# Lecture Notes: A Minibinder against a MarR-Family Regulator

The target is a transcriptional regulator of the MarR family from Deinococcus; proteins of this family typically bind DNA and control nearby genes. Every structure and every outcome below was computed, not measured, so whether any of these designs really binds is unknown.

Target sequence: MSPTDPEELALRLGQAIKAMHRLVSGGVMRNMQDEKQEQELSFSQVAALHQLRDCEMTVTALAERTSLSLPAASHLAERLVRRGLIGRTENPGNRREKLLTLTDLGRAHLARMDTAFSDTYVALFARVSPELLASTEANLRALVQELTSRPAGEPLPAVPETP

The site is built mostly from target helices. One stretch offers M29, M32, Q33 and K36, another F43, S44, Q45, V46 and A47, and a third A72, H75, L76 and R79. T66 is also helical, while loops supply E40, L41, S42, S67, L68, S69 and P163. The surface is therefore mixed: greasy patches around F43 and A47, small polar serines, and a basic edge at R79.

The binder is a 66-residue minibinder made of helices.

Starting design: MFSLAYILLDDPELEFFKKNPKKAKEFVKELVKAQKPKSEEEAEEEEEFLSSQLRQAIRELEERRR

The two are predicted to dock like this:
Amino acid sequence: MSPTDPEELALRLGQAIKAMHRLVSGGVMRNMQDEKQEQELSFSQVAALHQLRDCEMTVTALAERTSLSLPAASHLAERLVRRGLIGRTENPGNRREKLLTLTDLGRAHLARMDTAFSDTYVALFARVSPELLASTEANLRALVQELTSRPAGEPLPAVPETP
Amino acid sequence: MFSLAYILLDDPELEFFKKNPKKAKEFVKELVKAQKPKSEEEAEEEEEFLSSQLRQAIRELEERRR
Repeated sequence: MSPTDPEELALRLGQAIKAMHRLVSGGVMRNMQDEKQEQELSFSQVAALHQLRDCEMTVTALAERTSLSLPAASHLAERLVRRGLIGRTENPGNRREKLLTLTDLGRAHLARMDTAFSDTYVALFARVSPELLASTEANLRALVQELTSRPAGEPLPAVPETP
Repeated sequence: MFSLAYILLDDPELEFFKKNPKKAKEFVKELVKAQKPKSEEEAEEEEEFLSSQLRQAIRELEERRR
């Protein structure tokens, strides 16, 4: 085996990971084009629900987190309220702005989208040999283990250097 | 869930769209069309969202190249 430059190996691995990520992303896009359900969510609606899963927030904060204008975020929020996926509650810290919250129905919709994401992996890998899948999983697990086993206080590289 | 920037494009594709803004606009419109929006208003608002995500990804590319 040729002694290959570790930096070159890392760059090639990074490109392989990016290529795999792009294939997965394409599968997610195709699943969103599936018309079998009347209440399919758009990308912006899914993004909004994901933000609200982590914490309650005002429409102003939602606009910032989704990179929408305030009017567009307000329309998005109103559509989600009308569908029962989010709700509004009083904001004890600011009576001028209500807090948007995720409802149980909204949580159920996110769970369905998470299942669709997992189904993308199943479909993507459906015709790949089990042997290749198993060896790839083992190598990825080993890499994750090495990267997460770094001593506390030793930072990961902050930014890749670019020539 | 992933950032949309991670879902859609790699660095060569972002560079292409940075240099070809008309193609970037067409790409975003195709993504919106594939979601089959229920109204022109929904299509326009989704286009705004996806355009802002693309611009953010391009800005992040430029910052990495410094």

In its predicted complex, helix 4 of the binder did most of the work. Binder F49 lay against target F43, S44, A47, T66 and L68, and binder E46 hydrogen-bonded to target S42 and S44. Binder E42 and E45 both formed salt bridges with target R79. Helix 1 and the loop after it added contacts near target F43 and M29.

This design was the first running best. Each variant below changed the running best at two positions, so try to guess its fate from the heading before reading on.

## L50Y + Q53T

Both mutations fell on binder helix 4, and the variant ranked far worse than the running best, which stayed in place. L50 had rested against target F43, while Q53 had made only marginal contact with target T66 and S67. The model found no trustworthy placement for the variant, so its new contacts cannot be read. Tyrosine is bulkier than leucine and may have fitted poorly beside F43, though Q53T could have contributed.

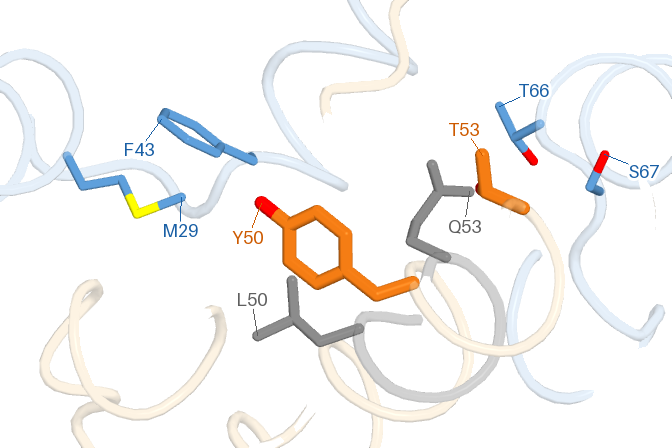
Close-up of L50Y and Q53T, with the old side chains gray, the new ones orange and target residues M29, F43, T66 and S67 blue. In every panel, a dashed line is a polar contact in that particular model; the text follows the consensus of the predictions, so the two can differ.

## E46Q + F49N

Also on binder helix 4, this pair ranked far worse, and neither mutation was kept. E46 had hydrogen-bonded to target S42 and S44 and to the backbone of F43 and S44. F49 had covered target F43, S44, A47, T66 and L68. With no reliable pose for the variant, the two losses cannot be separated. Swapping an aromatic ring for a small polar asparagine probably gave up much of the greasy contact.

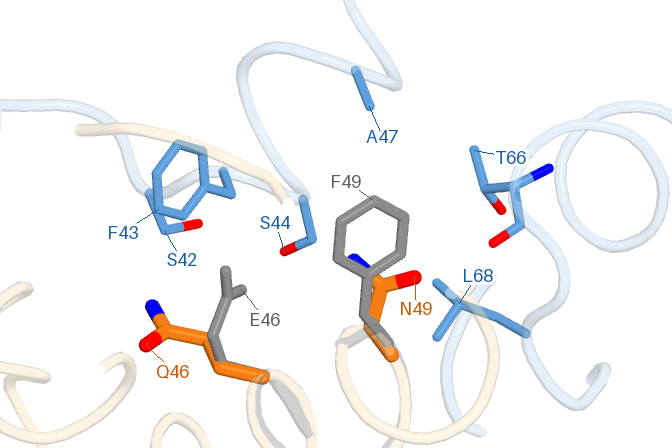
Close-up of F49N and E46Q, the variant laid onto the earlier design's pose, with target residues S42, F43, S44, A47, T66 and L68.

## L31K + E45V

L31K sat on binder helix 3 and E45V on helix 4; together they ranked better and became the running best. E45 had bonded to target H75 and formed a salt bridge with target R79. V45 gave up both and lay against target A72 instead. K31 had no lasting contact, and L31 had only grazed target M29.

The binder also shifted, with E46 now resting against target S42 and S44. A small hydrophobic side chain may suit A72 better than a charged one, but the variant did not isolate E45V.

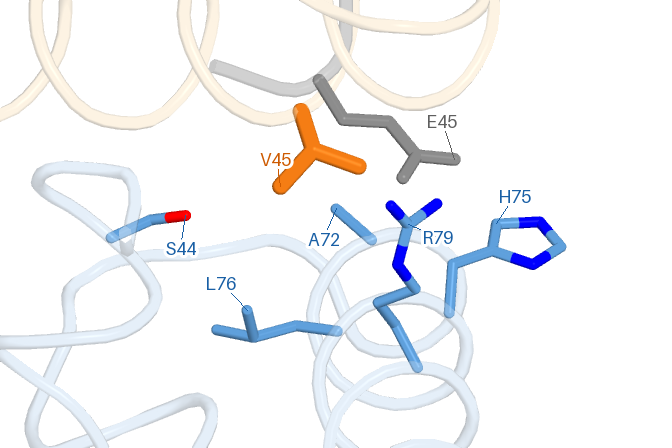
Close-up of E45V, with target residues S44, A72, H75, L76 and R79.

## A5P + E42R

Here a helix 1 mutation joined one on binder helix 4, and the result ranked far worse, leaving the running best unchanged. A5 had made only slight contact with target H21 and S25. E42 had lain against target R79 and paired with it in a salt bridge. The variant's pose was too uncertain to interpret. E42R would bring a positive charge towards a positive residue, a likely handicap, but A5P may share the blame.

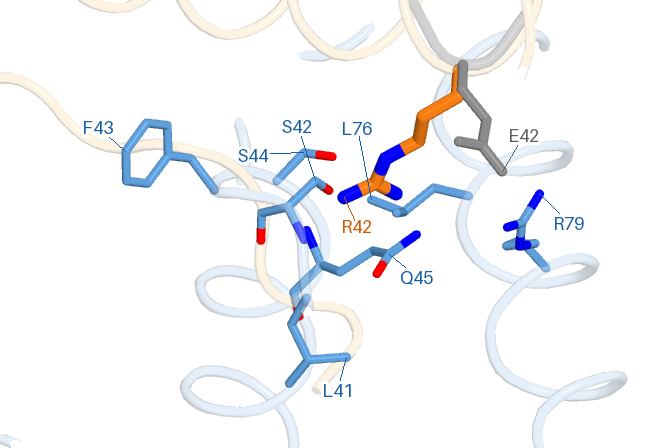
Close-up of E42R, the variant laid onto the earlier design's pose, with target residues L41, S42, F43, S44, Q45, L76 and R79.

## E13L + E46Q

This variant, with mutations on binder helices 2 and 4, ranked far worse and was dropped. L13 lost the salt bridge that E13 had made with target R22. Q46 kept its hydrogen bonds to target S42 and S44 and to the backbone of S44, but lost the one to the backbone of F43.

The pose moved as well, and binder E41 no longer hydrogen-bonded to target H75. Both mutations removed a negative charge, which may be part of the cause; the contacts do not say which mattered more.

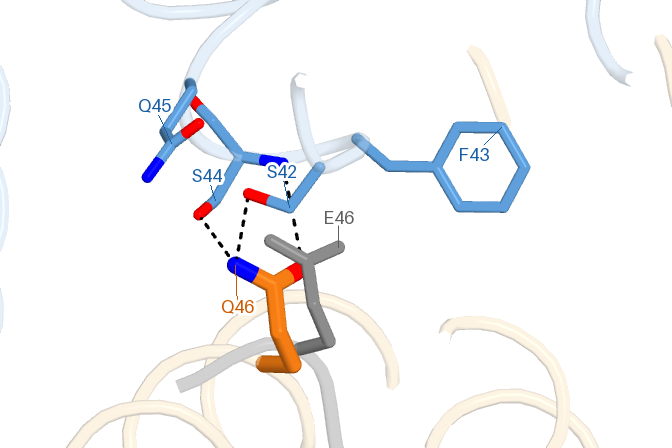
Close-up of E46Q, with target residues S42, F43, S44 and Q45.

## P12E + E42D

P12E on binder helix 2 and E42D on helix 4 ranked better together, and both were carried forward. Position 12 had no lasting target contact before or after. D42 kept the salt bridge with target R79 and added a hydrogen bond to target H75, while the neighbouring binder V45 now also lay against H75. The shorter acid probably suited this spot while preserving the charge R79 favors. The contacts point to E42D, though P12E was never tested apart from it.

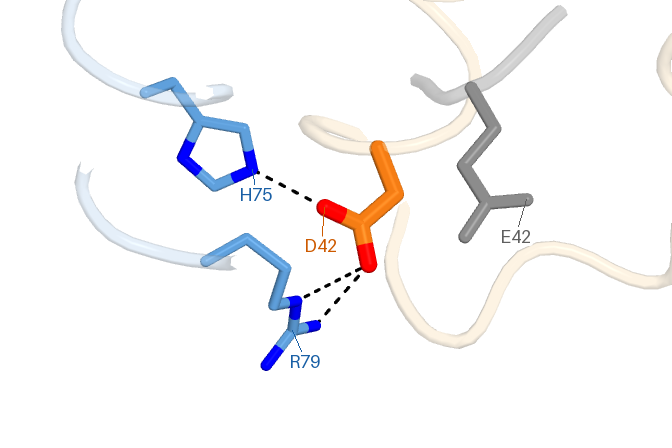
Close-up of E42D, with target residues H75 and R79.

## A5P + E46K

Combining a helix 1 proline with a lysine on binder helix 4 gave a variant that ranked far worse, so the running best held. A5 had no lasting contact to lose, whereas E46 had bonded to target S42 and S44 and to the backbone of S44. No dependable pose emerged. E46K reversed the charge in the middle of this polar network, a plausible reason for the drop, but A5P could also have hurt.

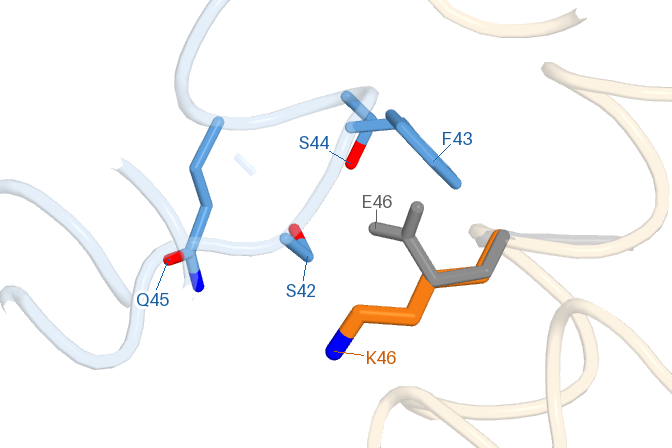
Close-up of E46K, the variant laid onto the earlier design's pose, with target residues S42, F43, S44 and Q45.

## F2P + V45E

F2P altered binder helix 1 and V45E returned helix 4 to its original glutamate; the variant ranked far worse and was set aside. P2 lost the contact F2 had made with target A47. E45 regained a salt bridge with target R79 and touched L76, but the contacts with target A72 and H75 disappeared, as did the hydrogen bond from binder D42 to H75. A regained salt bridge evidently did not make up for the rest. The charge at position 45 may have cost the hydrophobic contact there, although F2P clouds the reading.

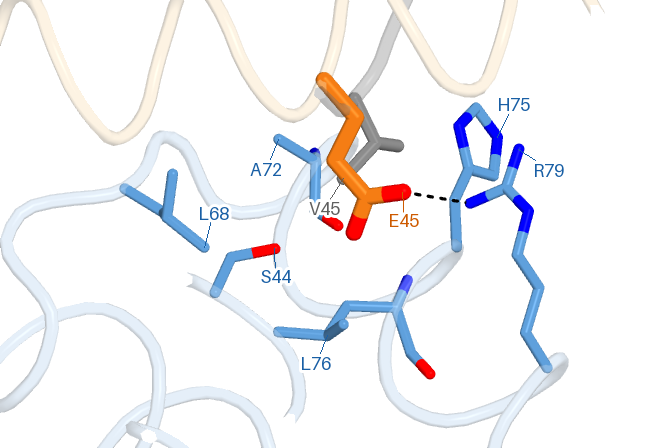
Close-up of V45E, with target residues S44, L68, A72, H75, L76 and R79.

## F2W + F49T

With one mutation on binder helix 1 and the other on helix 4, this variant ranked far worse, and the running best remained. F2 had touched target A47; F49 had lain against target F43, S44, A47 and L68. The model was not sure enough of the variant's pose to show what replaced them. Threonine is much smaller than phenylalanine and has no ring, so F49T probably left the greasy patch poorly covered. F2W was not tested separately.

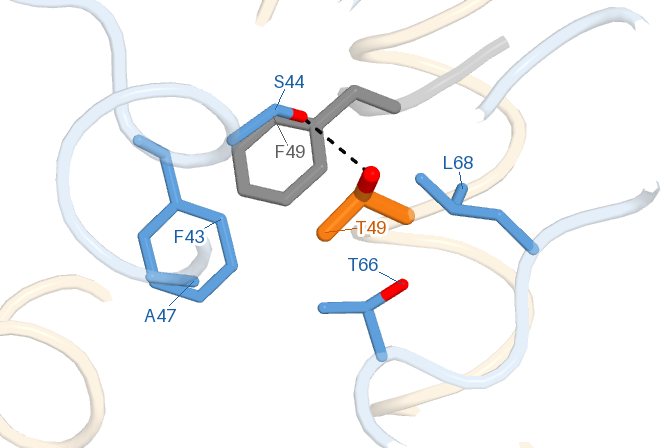
Close-up of F49T, with target residues F43, S44, A47, T66 and L68.

## K31L + F49L

K31L restored the original leucine on binder helix 3, while F49L kept a hydrophobic residue on helix 4. The variant ranked far worse, and neither mutation was kept. L31 only grazed target M29. L49 still lay against target F43, S44 and A47 but lost L68, and the whole pose shifted. Leucine is hydrophobic but lacks an aromatic ring, which may be what this spot needs; the contacts alone do not explain so large a drop.

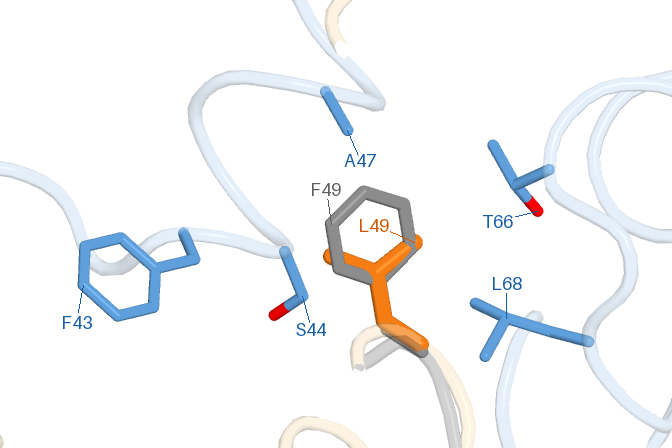
Close-up of F49L, the old binder laid onto the new pose, with target residues F43, S44, A47, T66 and L68.

## E46A + E48L

Two glutamates on binder helix 4 were replaced by hydrophobic residues, and the variant ranked far worse. The running best was unchanged. E46 had held target S42 and S44, while E48 had hydrogen-bonded to target S69 and its backbone and lain against L68. The variant had no pose worth reading. Neither alanine nor leucine has a side chain that can hydrogen-bond, so both polar anchors were probably lost, in shares that cannot be assigned.

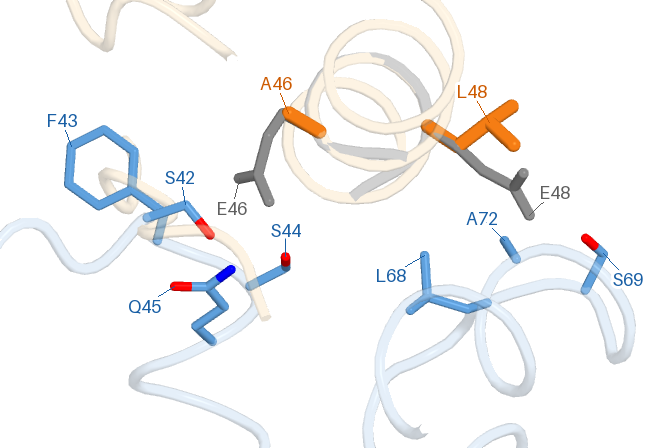
Close-up of E46A and E48L, the variant laid onto the earlier design's pose, with target residues S42, F43, S44, Q45, L68, S69 and A72.

## L8E + R64V

L8E lay in the loop after binder helix 1 and R64V far along helix 4. This variant ranked about level with the running best, which was retained. L8 had made no lasting contact, whereas E8 lay against target S25 and hydrogen-bonded to the backbone of G26. Binder D11 also gained a salt bridge with target K18. Position 64 touched nothing in either design. The added polar contacts brought no predicted gain, and the contacts do not show why.

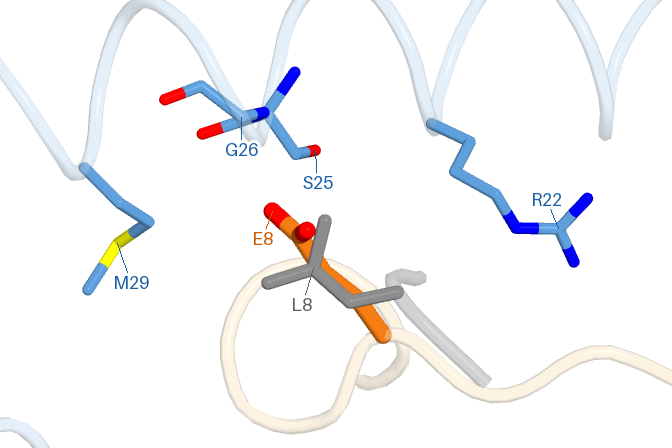
Close-up of L8E, the old binder laid onto the new pose, with target residues R22, S25, G26 and M29.

## L4P + V45E

A proline on binder helix 1 was paired with glutamate at position 45, and the variant ranked far worse. It was not carried forward. P4 touched target H50. E45 hydrogen-bonded to target H75 but lost A72, and the pose shifted: binder F49 lost target L68, and D42 lost its hydrogen bond to H75. Once more a polar contact at position 45 did not rescue the design, perhaps because the charge suited A72 poorly. L4P may have contributed just as much.

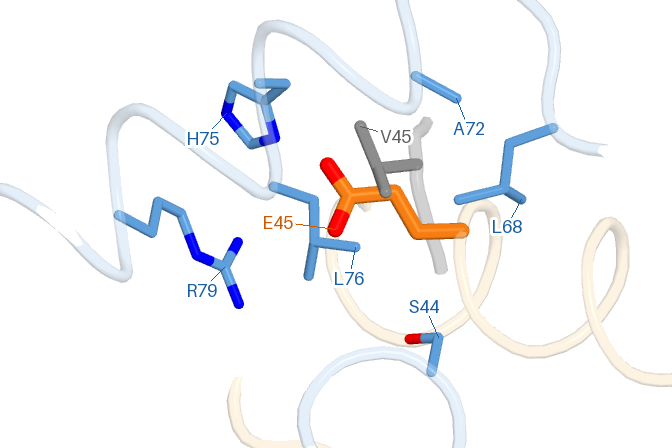
Close-up of V45E, with target residues S44, L68, A72, H75, L76 and R79.

## I7G + L8A

Both mutations trimmed the loop after binder helix 1; the variant ranked better and became the running best. Neither I7 nor L8 had a lasting contact beforehand, and afterwards G7 only brushed target M29. The change appeared next door, where the pose shifted, binder L4 came to rest against target M32, and A5 against target F43. Smaller side chains may have let helix 1 settle closer, but the two mutations cannot be told apart.

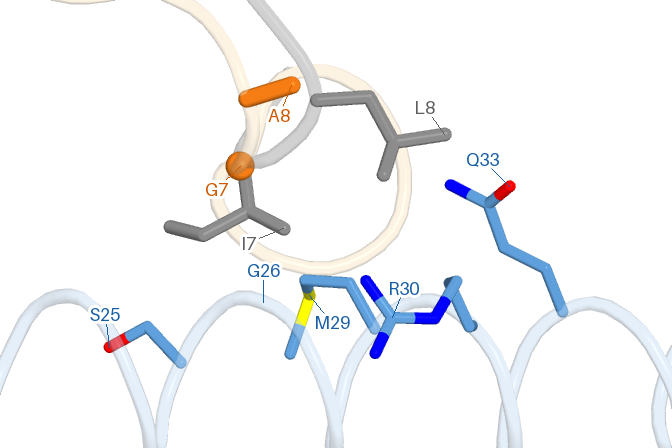
Close-up of I7G and L8A, with target residues S25, G26, M29, R30 and Q33.

## L4F + V45E

L4F enlarged a hydrophobic residue on binder helix 1, and V45E again put a charge on helix 4. The variant ranked far worse, so neither was kept. L4 had lain against target M32, Q33, F43 and V46, with its backbone hydrogen-bonded to Q33. V45 had rested on target A72 and H75. The pose was too doubtful to show what changed. Loss of the hydrophobic contact at position 45 is a reasonable suspect, but L4F was present too.

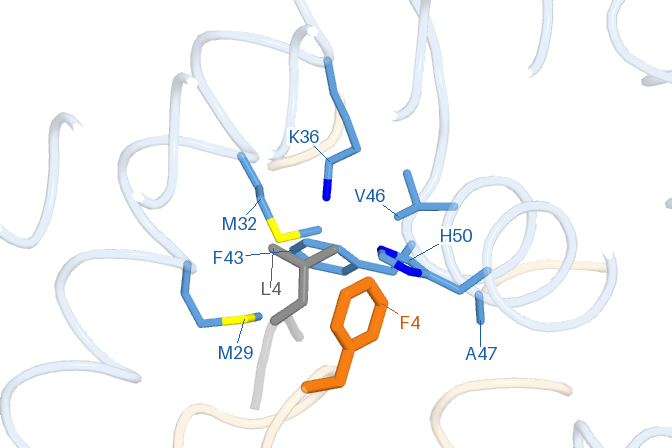
Close-up of L4F, with target residues M29, M32, K36, F43, V46, A47 and H50.

## L4F + K38E

The same helix 1 mutation, now paired with a charge reversal in the loop before binder helix 4, ranked about the same as the running best, which was kept. F4 retained target Q33, F43 and V46, exchanged M32 for M29 and K36, and kept its backbone hydrogen bond to Q33. E38 formed a salt bridge with target R79. The larger ring was apparently tolerated here. R79 already had an acidic partner in binder D42, which may be why another added little.

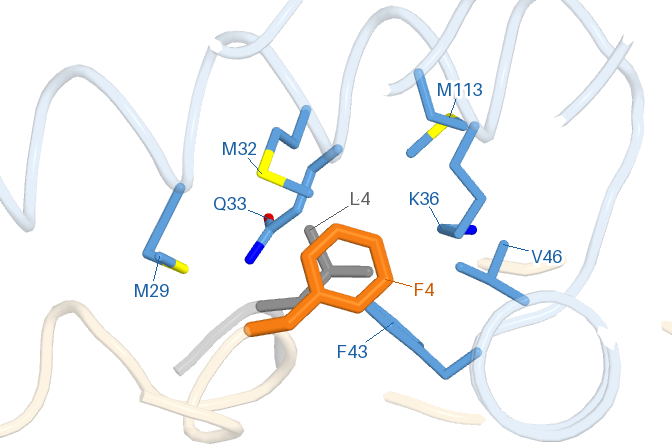
Close-up of L4F, with target residues M29, M32, Q33, K36, F43, V46 and M113.

## The final design

The overall best was the variant that introduced I7G + L8A, which also carried L31K, E45V, P12E and E42D. It ranked far better than the starting design, and its predicted interface was confident.

Final design: MFSLAYGALDDEELEFFKKNPKKAKEFVKEKVKAQKPKSEEDAEVEEEFLSSQLRQAIRELEERRR

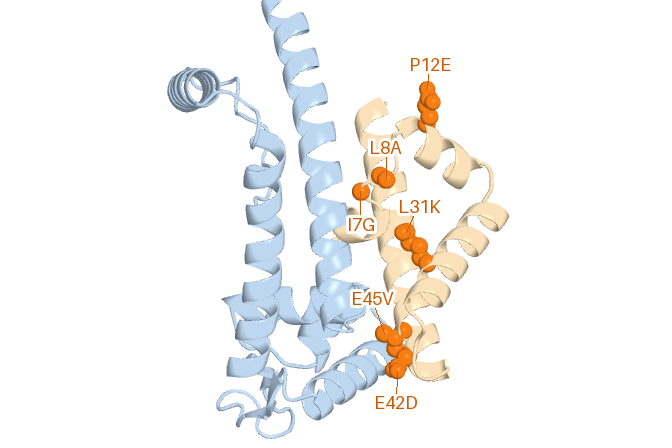
The whole final complex, with the target pale blue, the binder pale orange, and side chains that differ from the start shown as orange spheres.

## What this target wants from a binder

The predictions favor a binder whose helix 4 carries the interface. At position 49 they favor phenylalanine, against target F43, S44, A47 and L68: asparagine, threonine and leucine all ranked far worse, each alongside another mutation. Position 50 also touches F43, and its leucine is best left alone, on the evidence of one paired test.

Position 46 favors glutamate, facing target S42 and S44. Glutamine, lysine and alanine all ranked far worse, always in company, which suggests that the negative charge matters as well as the hydrogen bonds. E48, which reaches target S69, looks worth keeping, though only one paired variant tested it.

Close to target R79, the predictions favor an acid at position 42, with aspartate in the best design and arginine a poor choice. One turn along, position 45 favors a small hydrophobic residue against target A72 and H75. Valine arrived with a gain, and each return to glutamate ranked far worse, though always with a partner mutation.

On helix 1, a hydrophobic residue at position 4 suits target F43 and V46, and either leucine or phenylalanine seems acceptable. Small residues at positions 7 and 8 accompanied a better fit. Prolines at positions 2, 4 and 5 appeared only in variants that ranked far worse, so they are best avoided, even though none was tested alone.

The broader lesson is that counting polar contacts is not enough. On this surface, the predictions favor matching each side chain to its patch: an aromatic ring on the greasy center, acids by the serines and the arginine, and a small hydrophobic residue beside the alanine.